# Side-chain recognition at a helical surface of ribonuclease VapC

A tryptophan, set on a helix near a glycine and a leucine, is the most distinctive residue of this site on ribonuclease VapC from Prosthecobacter. Around it lie other aromatic and aliphatic side chains, bordered by polar and acidic groups.

Target sequence: MVLADTNVWVDFLKGKNSDQRLGQMLWAGEIVTHWIVIGELAVGGLANRGQFLSDLRELERVEAATERESLVLIENRKLYGRGIRWNDVQLLASCLIHHVPLWTHDRRLHDAAMELGCAWQG

The starting design is a helical minibinder of 88 residues: MFEEIEELERRLEELLERAEDNDDDDEEGKKFKKLLKNLKLFVGLFYTRLKYQGEKGPEDRFEETVEMAFEALIDYLEKNEDDREKAE

Structure prediction before any mutation:
């Protein structure tokens, strides 16, 4: 089970990921989603918008962390001042709480996930 | 190609609805429903990718991917049907 970050989905839609791992993992039932990722995709320019968002909602979901849990993570792991967005912190928190690896194409977020022990390296 | 994918999605939805109405609660029936749901999701998401990019790319052999997935589902069903027929 792996949580795919927004930029993984965007790269899939644009065809930038030539190894097709996202597609293979979707068929294997290995991809989970998060409502933050759905929201970030929803505010973007989407082709086939209605079906795409409906399909994302059909995926298994990692539960969101609370505001308190996310803020505690920022302080305890010093995730401030590093170019990590609030939405990124919420993905990290969910992944840590629920023991789900985070797949991201953003180097800074990947490095933070490596430090926390939740990066998908696959 | 888009029309063929749309018909495939409709057929997969029909199969999923019939599978969910089935009273088979065993682990093999649950696995079949999950595989069918995942295939439906894969086909829908791949359709969205095609609409983003246009229909063809070097890695986008949709028909081969779907055939492989259907062969896996058919093999699963034939194993279970053969076992049931022999038991009867």

All structures and effects described here are computational predictions, and none has been checked by experiment.

The binder's second helix makes most of the initial contacts, running from the target's W27 past L26 and F52 to L13 and N48. Its third helix also meets W27. Each trial makes one or two substitutions in the binder and is compared with the reference, the best design up to that point.

Trial 1. A72I enlarges a third-helix alanine that rests against the target's W27. Predicted binding is essentially unchanged, and the starting design remains the reference. I72 keeps no steady target contact, although the binder's Q53 gains a hydrogen bond to the backbone of target L13. A larger hydrophobic group does not necessarily make more contact.

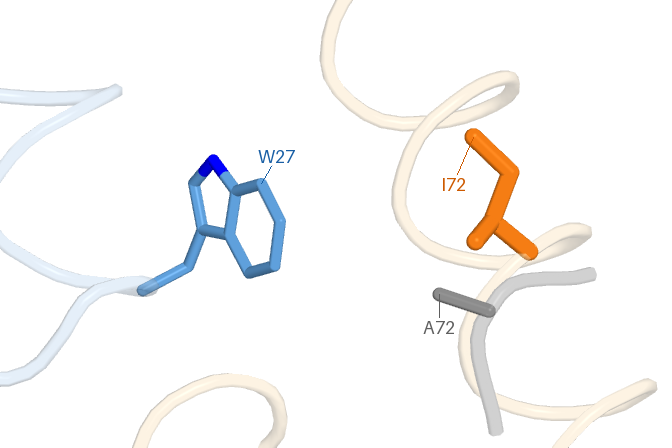
A72I beside target W27, with the old side chain in gray, the new one in orange and target residues in blue. Each close-up shows one of several predicted models, with close polar atoms joined by dashes; the description keeps to bonds found in a majority of the models.

Trial 2. L45A shortens a second-helix leucine seated among the target's W9, L26, F52 and D55, while E59S changes a loop residue with no steady target contact. The pair is disfavored by the calculation and is dropped. No reliable bound arrangement emerges. Emptying a largely hydrophobic pocket is the likelier cause, though the two substitutions are not separated.

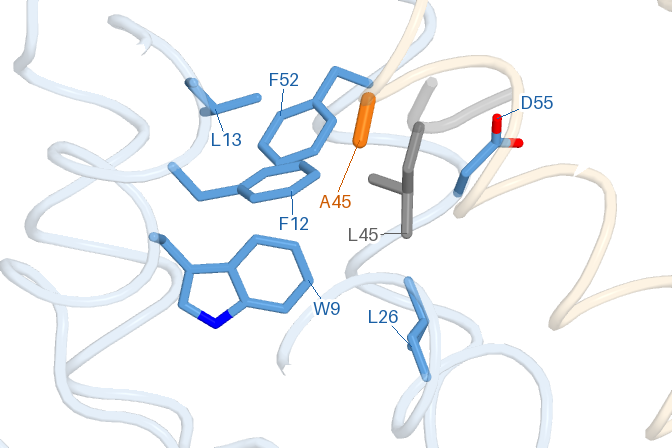
L45A with target W9, L26, F52 and D55.

Trial 3. N38T replaces a second-helix asparagine lying against the target's W27. The variant is predicted to bind worse and is set aside. Its placement on the target is too uncertain to assign contacts. Threonine branches close to the backbone and may suit this helical position poorly.

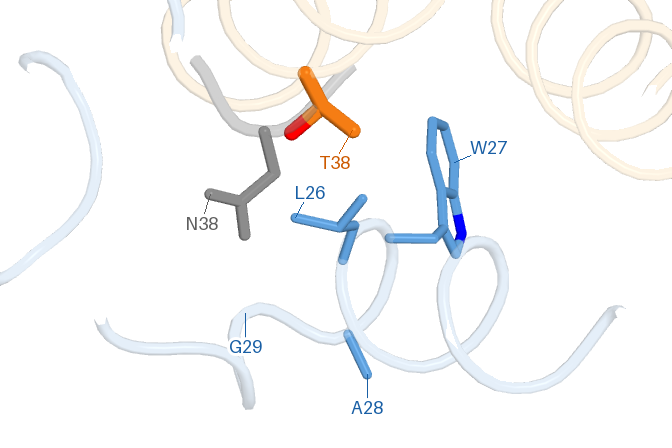
N38T near target L26, W27 and G29.

Trial 4. L39R and G44S alter the second helix, where the leucine only grazes the target's W27 and the glycine scarcely reaches its Q51 and D55. Together they are predicted to boost binding, and both enter the reference. R39 lies against W27 and hydrogen-bonds to its backbone, while S44 hydrogen-bonds to Q51 and D55. The binder's Q53 also bonds to the backbone of target L13. Both new side chains turn marginal contacts into specific ones, so either could account for the gain.

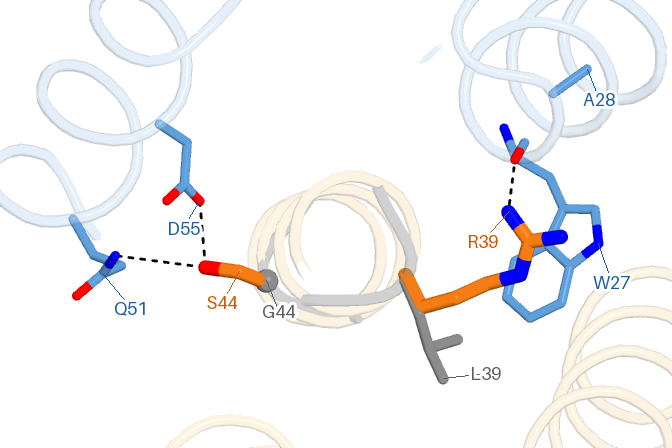
L39R and G44S with target W27, Q51 and D55.

Trial 5. A69K lengthens a third-helix residue that now only brushes the target's W27. The calculation strongly favors it, and K69 is carried forward. The lysine packs against the tryptophan, and the binder's L41, L45 and F46 gain contacts with target L59, F12 and G23, respectively. Lysine can lay its methylene groups along an indole ring while keeping its charge near water, which may help seat the whole interface.

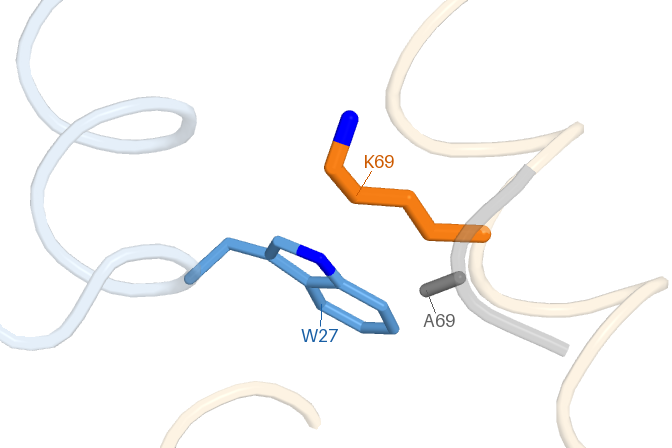
A69K beside target W27.

Trial 6. K40T and K51M replace second-helix lysines, the first hardly touching the target's Q51 and the second lying against its N48. This combination is predicted to bind much worse and is not kept. M51 still meets N48, but T40 has no steady partner, and the binder's N38 loses a hydrogen bond to the backbone of target L26. Removing positive charge near an acidic surface may contribute, though the local contacts explain little.

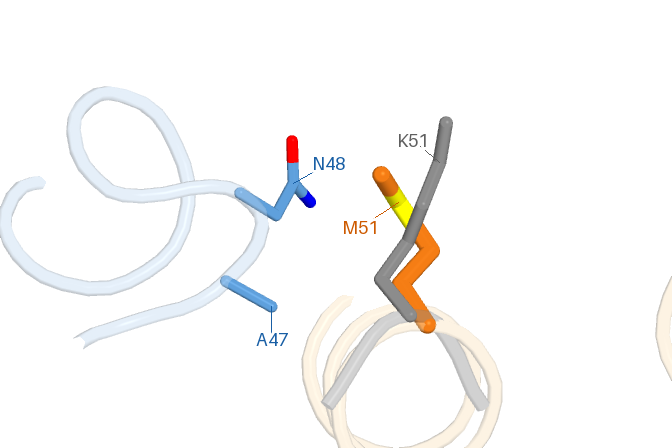
K51M with target A47 and N48.

Trial 7. K40Y and R49Y put tyrosines in place of the lysine at the fringe of target Q51 and an arginine packed against target F12 and L13. They are predicted to diminish binding, so the reference stands. Y40 gains a hydrogen bond to Q51 and Y49 retains the arginine's partners, but the binder's F42 loses target L26. Positive charge is again removed, a possible but unproven cause.

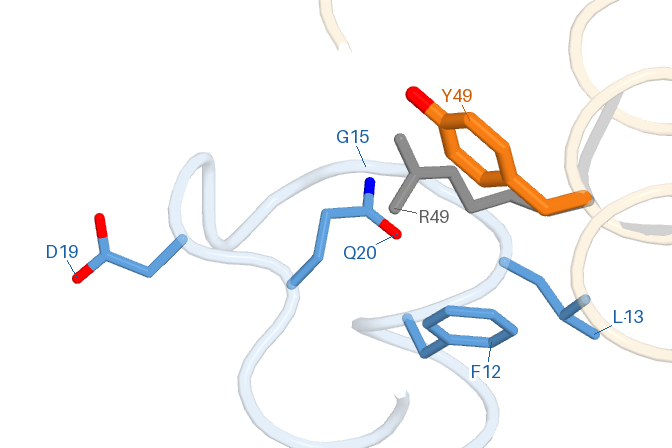
R49Y near target F12, L13 and G15.

Trial 8. E9L changes a first-helix glutamate at the margin of target Q51, and N38F replaces the asparagine bonded to the backbone of target L26. The calculation finds little difference, and neither is adopted. L9 packs against Q51, and F38 against the target's L26, G29 and L59. This packing may be offset by the lost hydrogen bond and by the binder's E13 and E20 approaching target D55 and E58, which share their charge.

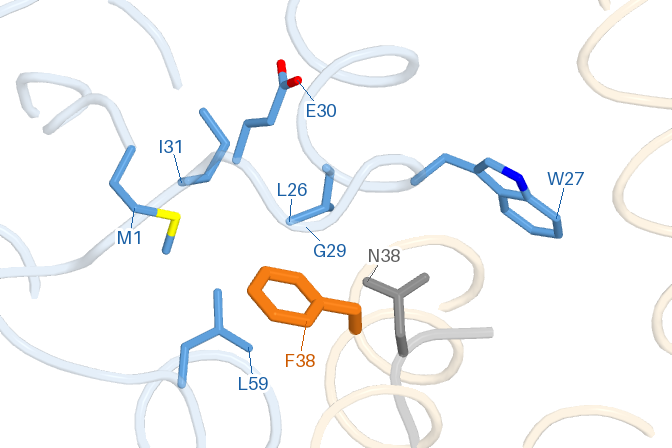
N38F with target L26, G29 and L59.

Trial 9. F42R replaces the second-helix phenylalanine covering the target's G23, L26 and W27, while L45F enlarges the leucine in the pocket formed by target W9, F12, L26, F52 and D55. The pair is strongly disfavored by the calculation and is discarded. R42 keeps the same neighbors and hydrogen-bonds to the G23 backbone, and F45 additionally reaches target L56 and L59. Burying a charge and crowding the pocket are both plausible costs.

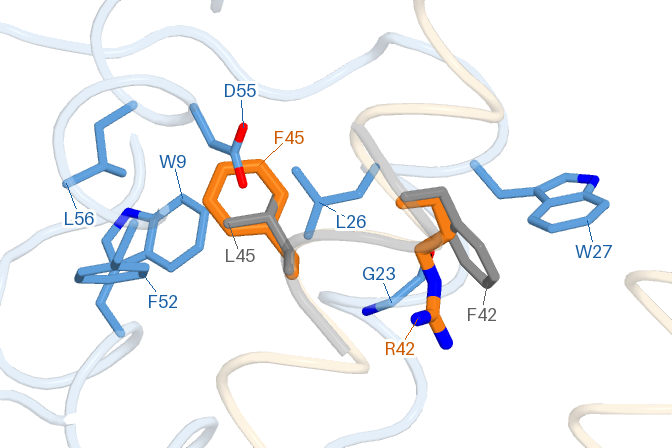
F42R and L45F with target W9, G23, L26, W27 and F52.

Trial 10. E9P accompanies L45F, changing the glutamate that skims target Q51 along with the pocket leucine. Binding is predicted to be worse, and the reference is retained. P9 has no steady target contact. F45 again reaches target L56 and L59, while the binder's L41 loses L59. The ring may displace its neighbor, but proline could also disturb the first helix.

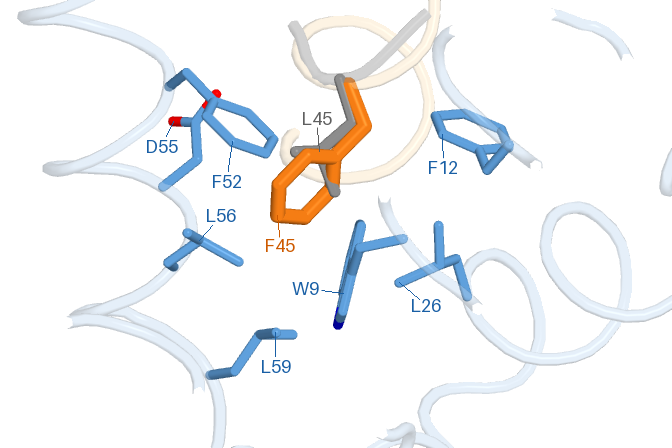
L45F among target W9, F12, L26, F52, L56 and L59.

Trial 11. P58E in a binder loop and D75K in the third helix replace residues with no steady target contact. The calculation favors the pair, which joins the reference. E58 of the binder now packs against the target's K16, whereas K75 makes no lasting contact. A glutamate suits the neighborhood of a lysine, although no salt bridge is seen. Altered loop flexibility or an indirect effect of K75 could also contribute.

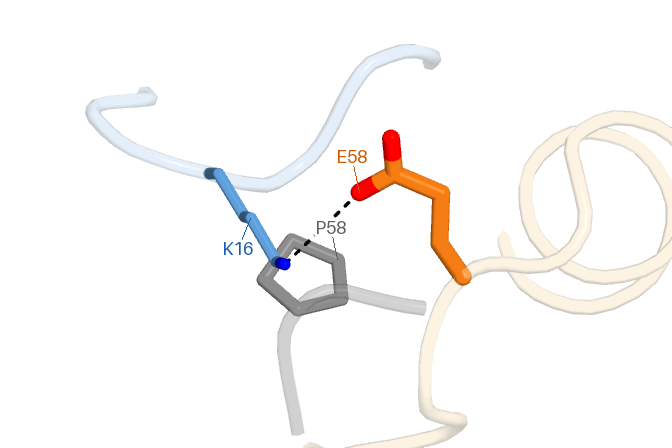
P58E near target K16, with the old binder superimposed on the new pose.

Trial 12. R39T and K69P replace two residues packed against the target's W27, of which the arginine also bonds to its backbone. They are predicted to diminish binding sharply and are rejected. T39 forms a hydrogen bond to W27 but does not pack against it, and P69 loses steady contact. Uncovering the tryptophan is a likely cost, perhaps compounded by proline distorting the third helix.

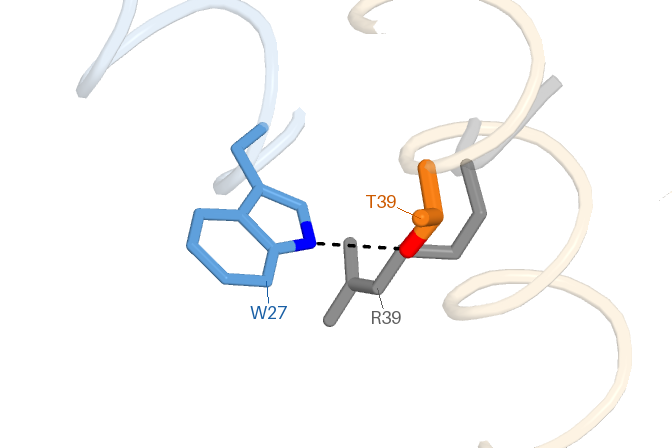
R39T beside target W27.

Trial 13. Y52F removes the hydroxyl from a tyrosine touching the target's L13, K14 and A47, and E55T shortens a glutamate that also meets A47. This second-helix variant is predicted to bind far worse and goes no further. F52 of the binder exchanges target K14 for L46, T55 loses steady contact, and the binder's L45 loses target F12. The original polar groups may help position this end of the helix.

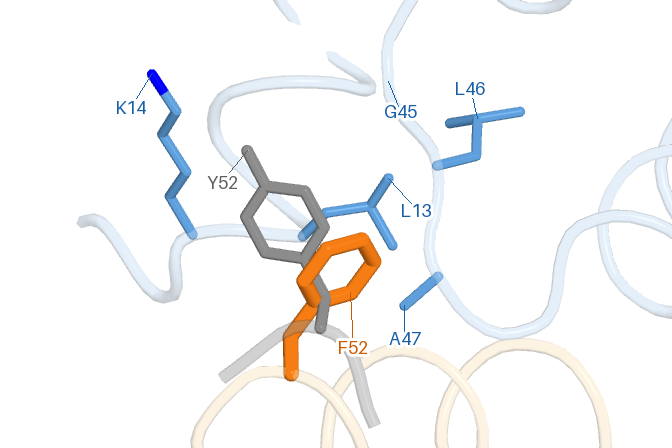
Y52F with target L13, K14, L46 and A47.

Trial 14. E9R reverses the charge of the first-helix residue that lightly touches target Q51. Predicted binding stays about level, leaving the reference as it is. R9 packs against Q51, and both it and the binder's K40 form salt bridges with target D55. However, the binder's F42 and L45 lose target L26, so peripheral gains may be canceled by looser central packing.

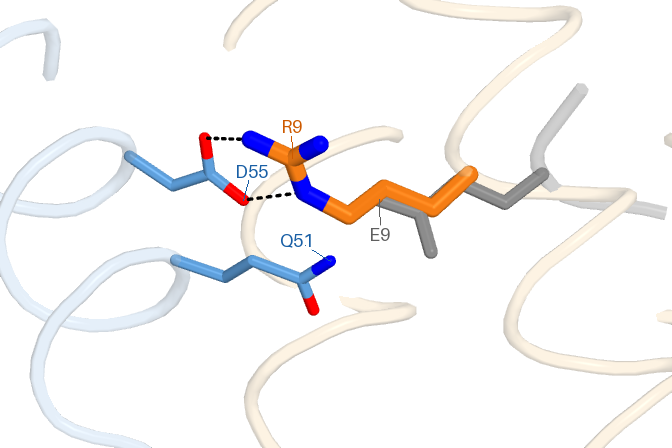
E9R with target Q51 and D55.

Trial 15. F42L and Y52M replace the rings that contact the target's G23, L26 and W27 and its L13, K14 and A47, respectively. The calculation disfavors this variant, and it is not retained. L42 keeps its partners, M52 loses K14, and the binder shifts, drawing its L45 away from target L26 and D55. The aliphatic replacements may fail to hold the helix in register.

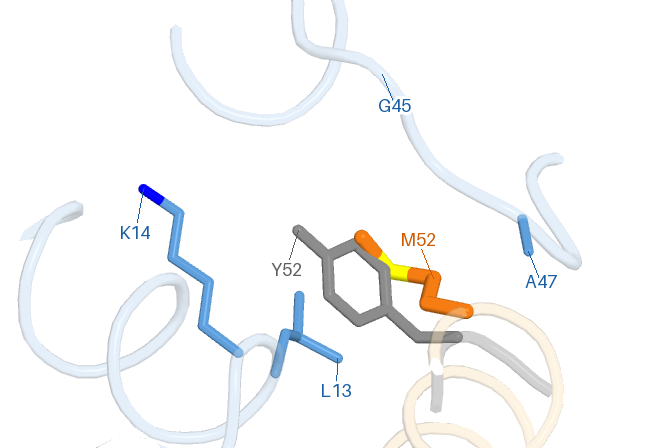
Y52M near target L13, K14 and A47.

Trial 16. L41M changes a second-helix leucine lying against the target's D55 and L59. It is predicted to diminish binding greatly, so leucine stays. M41 has the same partners, while the binder's N38 loses its bond to the backbone of target L26. Leucine's branched, less flexible shape may fit better, but the contacts hardly explain so large an effect.

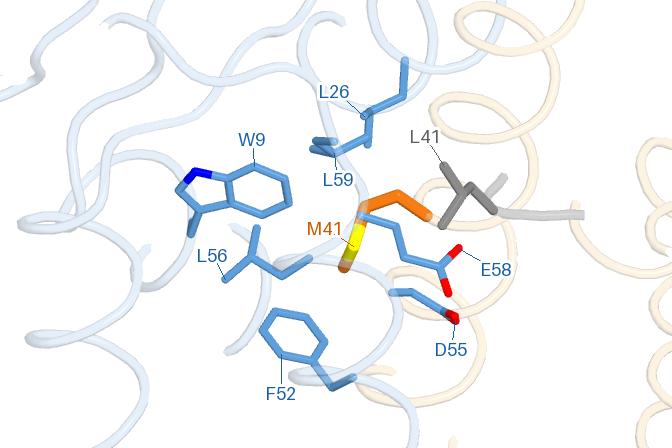
L41M with target D55, E58 and L59.

Trial 17. R39Y replaces the arginine that packs and hydrogen-bonds at target W27, and F46L shrinks a second-helix residue spanning target F12 and G23. Much worse binding is predicted, and both are dropped. Y39 keeps the packing without the backbone bond, L46 no longer reaches G23, and the binder's L45 loses target L26 and D55. Either substitution could be loosening the central fit.

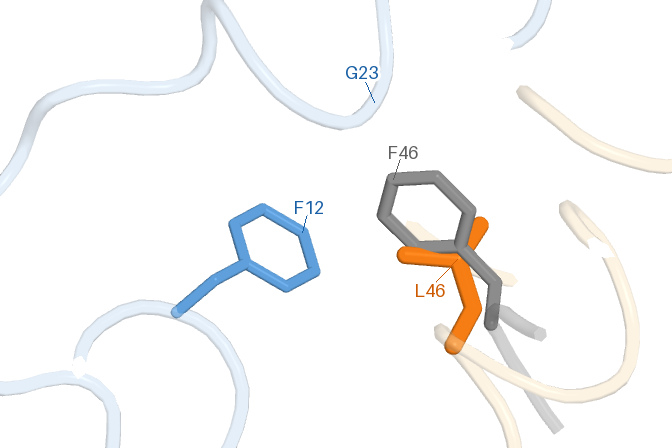
F46L with target F12 and G23.

Trial 18. F42L, now alone, replaces the ring over the target's G23, L26 and W27. It is strongly disfavored by the calculation, and phenylalanine is kept. L42 touches the same residues, yet the binder shifts and its L45 loses target L26 and D55, as in trial 15. A broad ring probably fills the space above the glycine better than leucine does. F42L alone could therefore account for the loss in that trial, and Y52M need not be harmful.

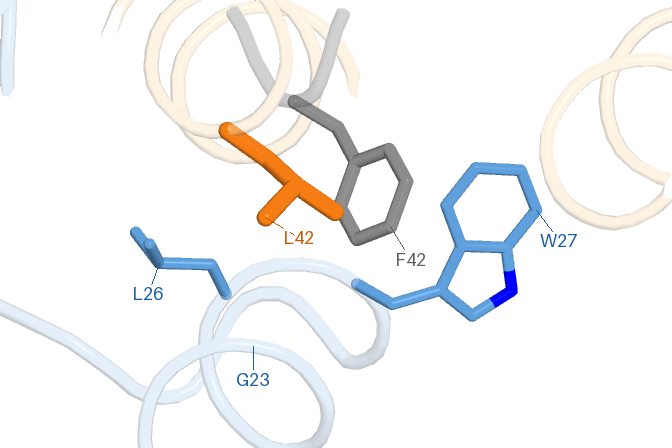
F42L with target G23, L26 and W27.

Trial 19. F70A truncates a third-helix phenylalanine with no steady target contact. The variant is predicted to bind much worse and is not adopted. A70 also stays clear of the target, but the binder's N38 and Q53 lose their bonds to the backbone of target L26 and K14, and its F46 loses target G23. The phenylalanine probably supports the helices that present these side chains.

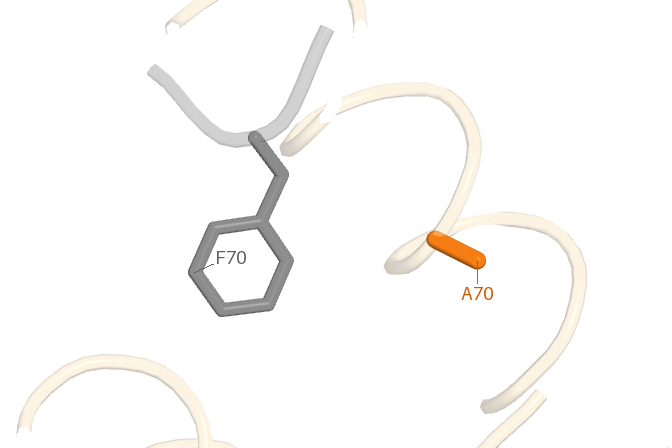
F70A with the old binder superimposed on the new pose and no target residue close enough to be drawn.

The best design overall is the reference established in trial 11. It carries L39R, G44S, P58E, A69K and D75K, and is predicted to bind far better than the starting design.

Final sequence: MFEEIEELERRLEELLERAEDNDDDDEEGKKFKKLLKNRKLFVSLFYTRLKYQGEKGEEDRFEETVEMKFEALIKYLEKNEDDREKAE

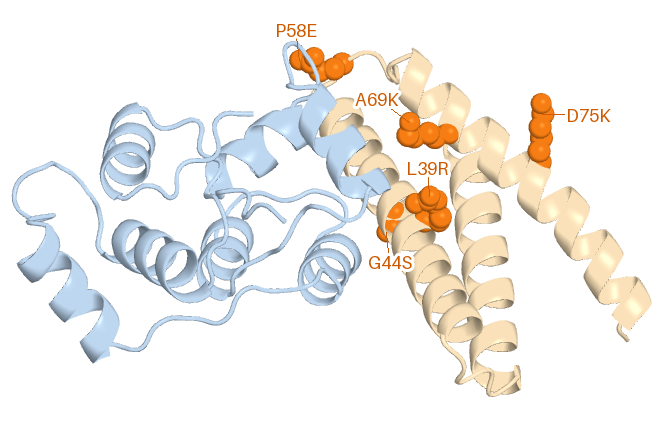
The final complex, with the target in pale blue, the binder in pale orange and side chains that differ from the start as orange spheres.

The predictions favor a binder that covers the target's W27 with long side chains from two helices: lysine at 69, the clearest single gain, and arginine at 39, which also bonds to the backbone. At the center they favor phenylalanine at 42 over target G23 and L26, and leucine at 41 against target L59. Leucine at 45, in the pocket of target W9, F12 and F52, and phenylalanine at 46 also appear preferred, though their replacements were tried only in pairs.

Around this center, the favored design matches polar groups to the target: N38 to the L26 backbone, S44 to D55, T48 to N48 and Q53 to the K14 backbone. Its Y52 lies against target L13, and its E58 beside target K16. Behind the interface, the calculation favors keeping the bulk of F70.

The predictions argue against threonine at 38, methionine at 41 and leucine at 42. With less certainty, they discourage resizing 45, placing a charge at 42, putting proline in the helices and removing the binder's positive charges at 40, 49 and 51. Extra bulk at 72 and new salt bridges at the rim bring no predicted advantage, and added contacts seem useful only when the central packing is preserved.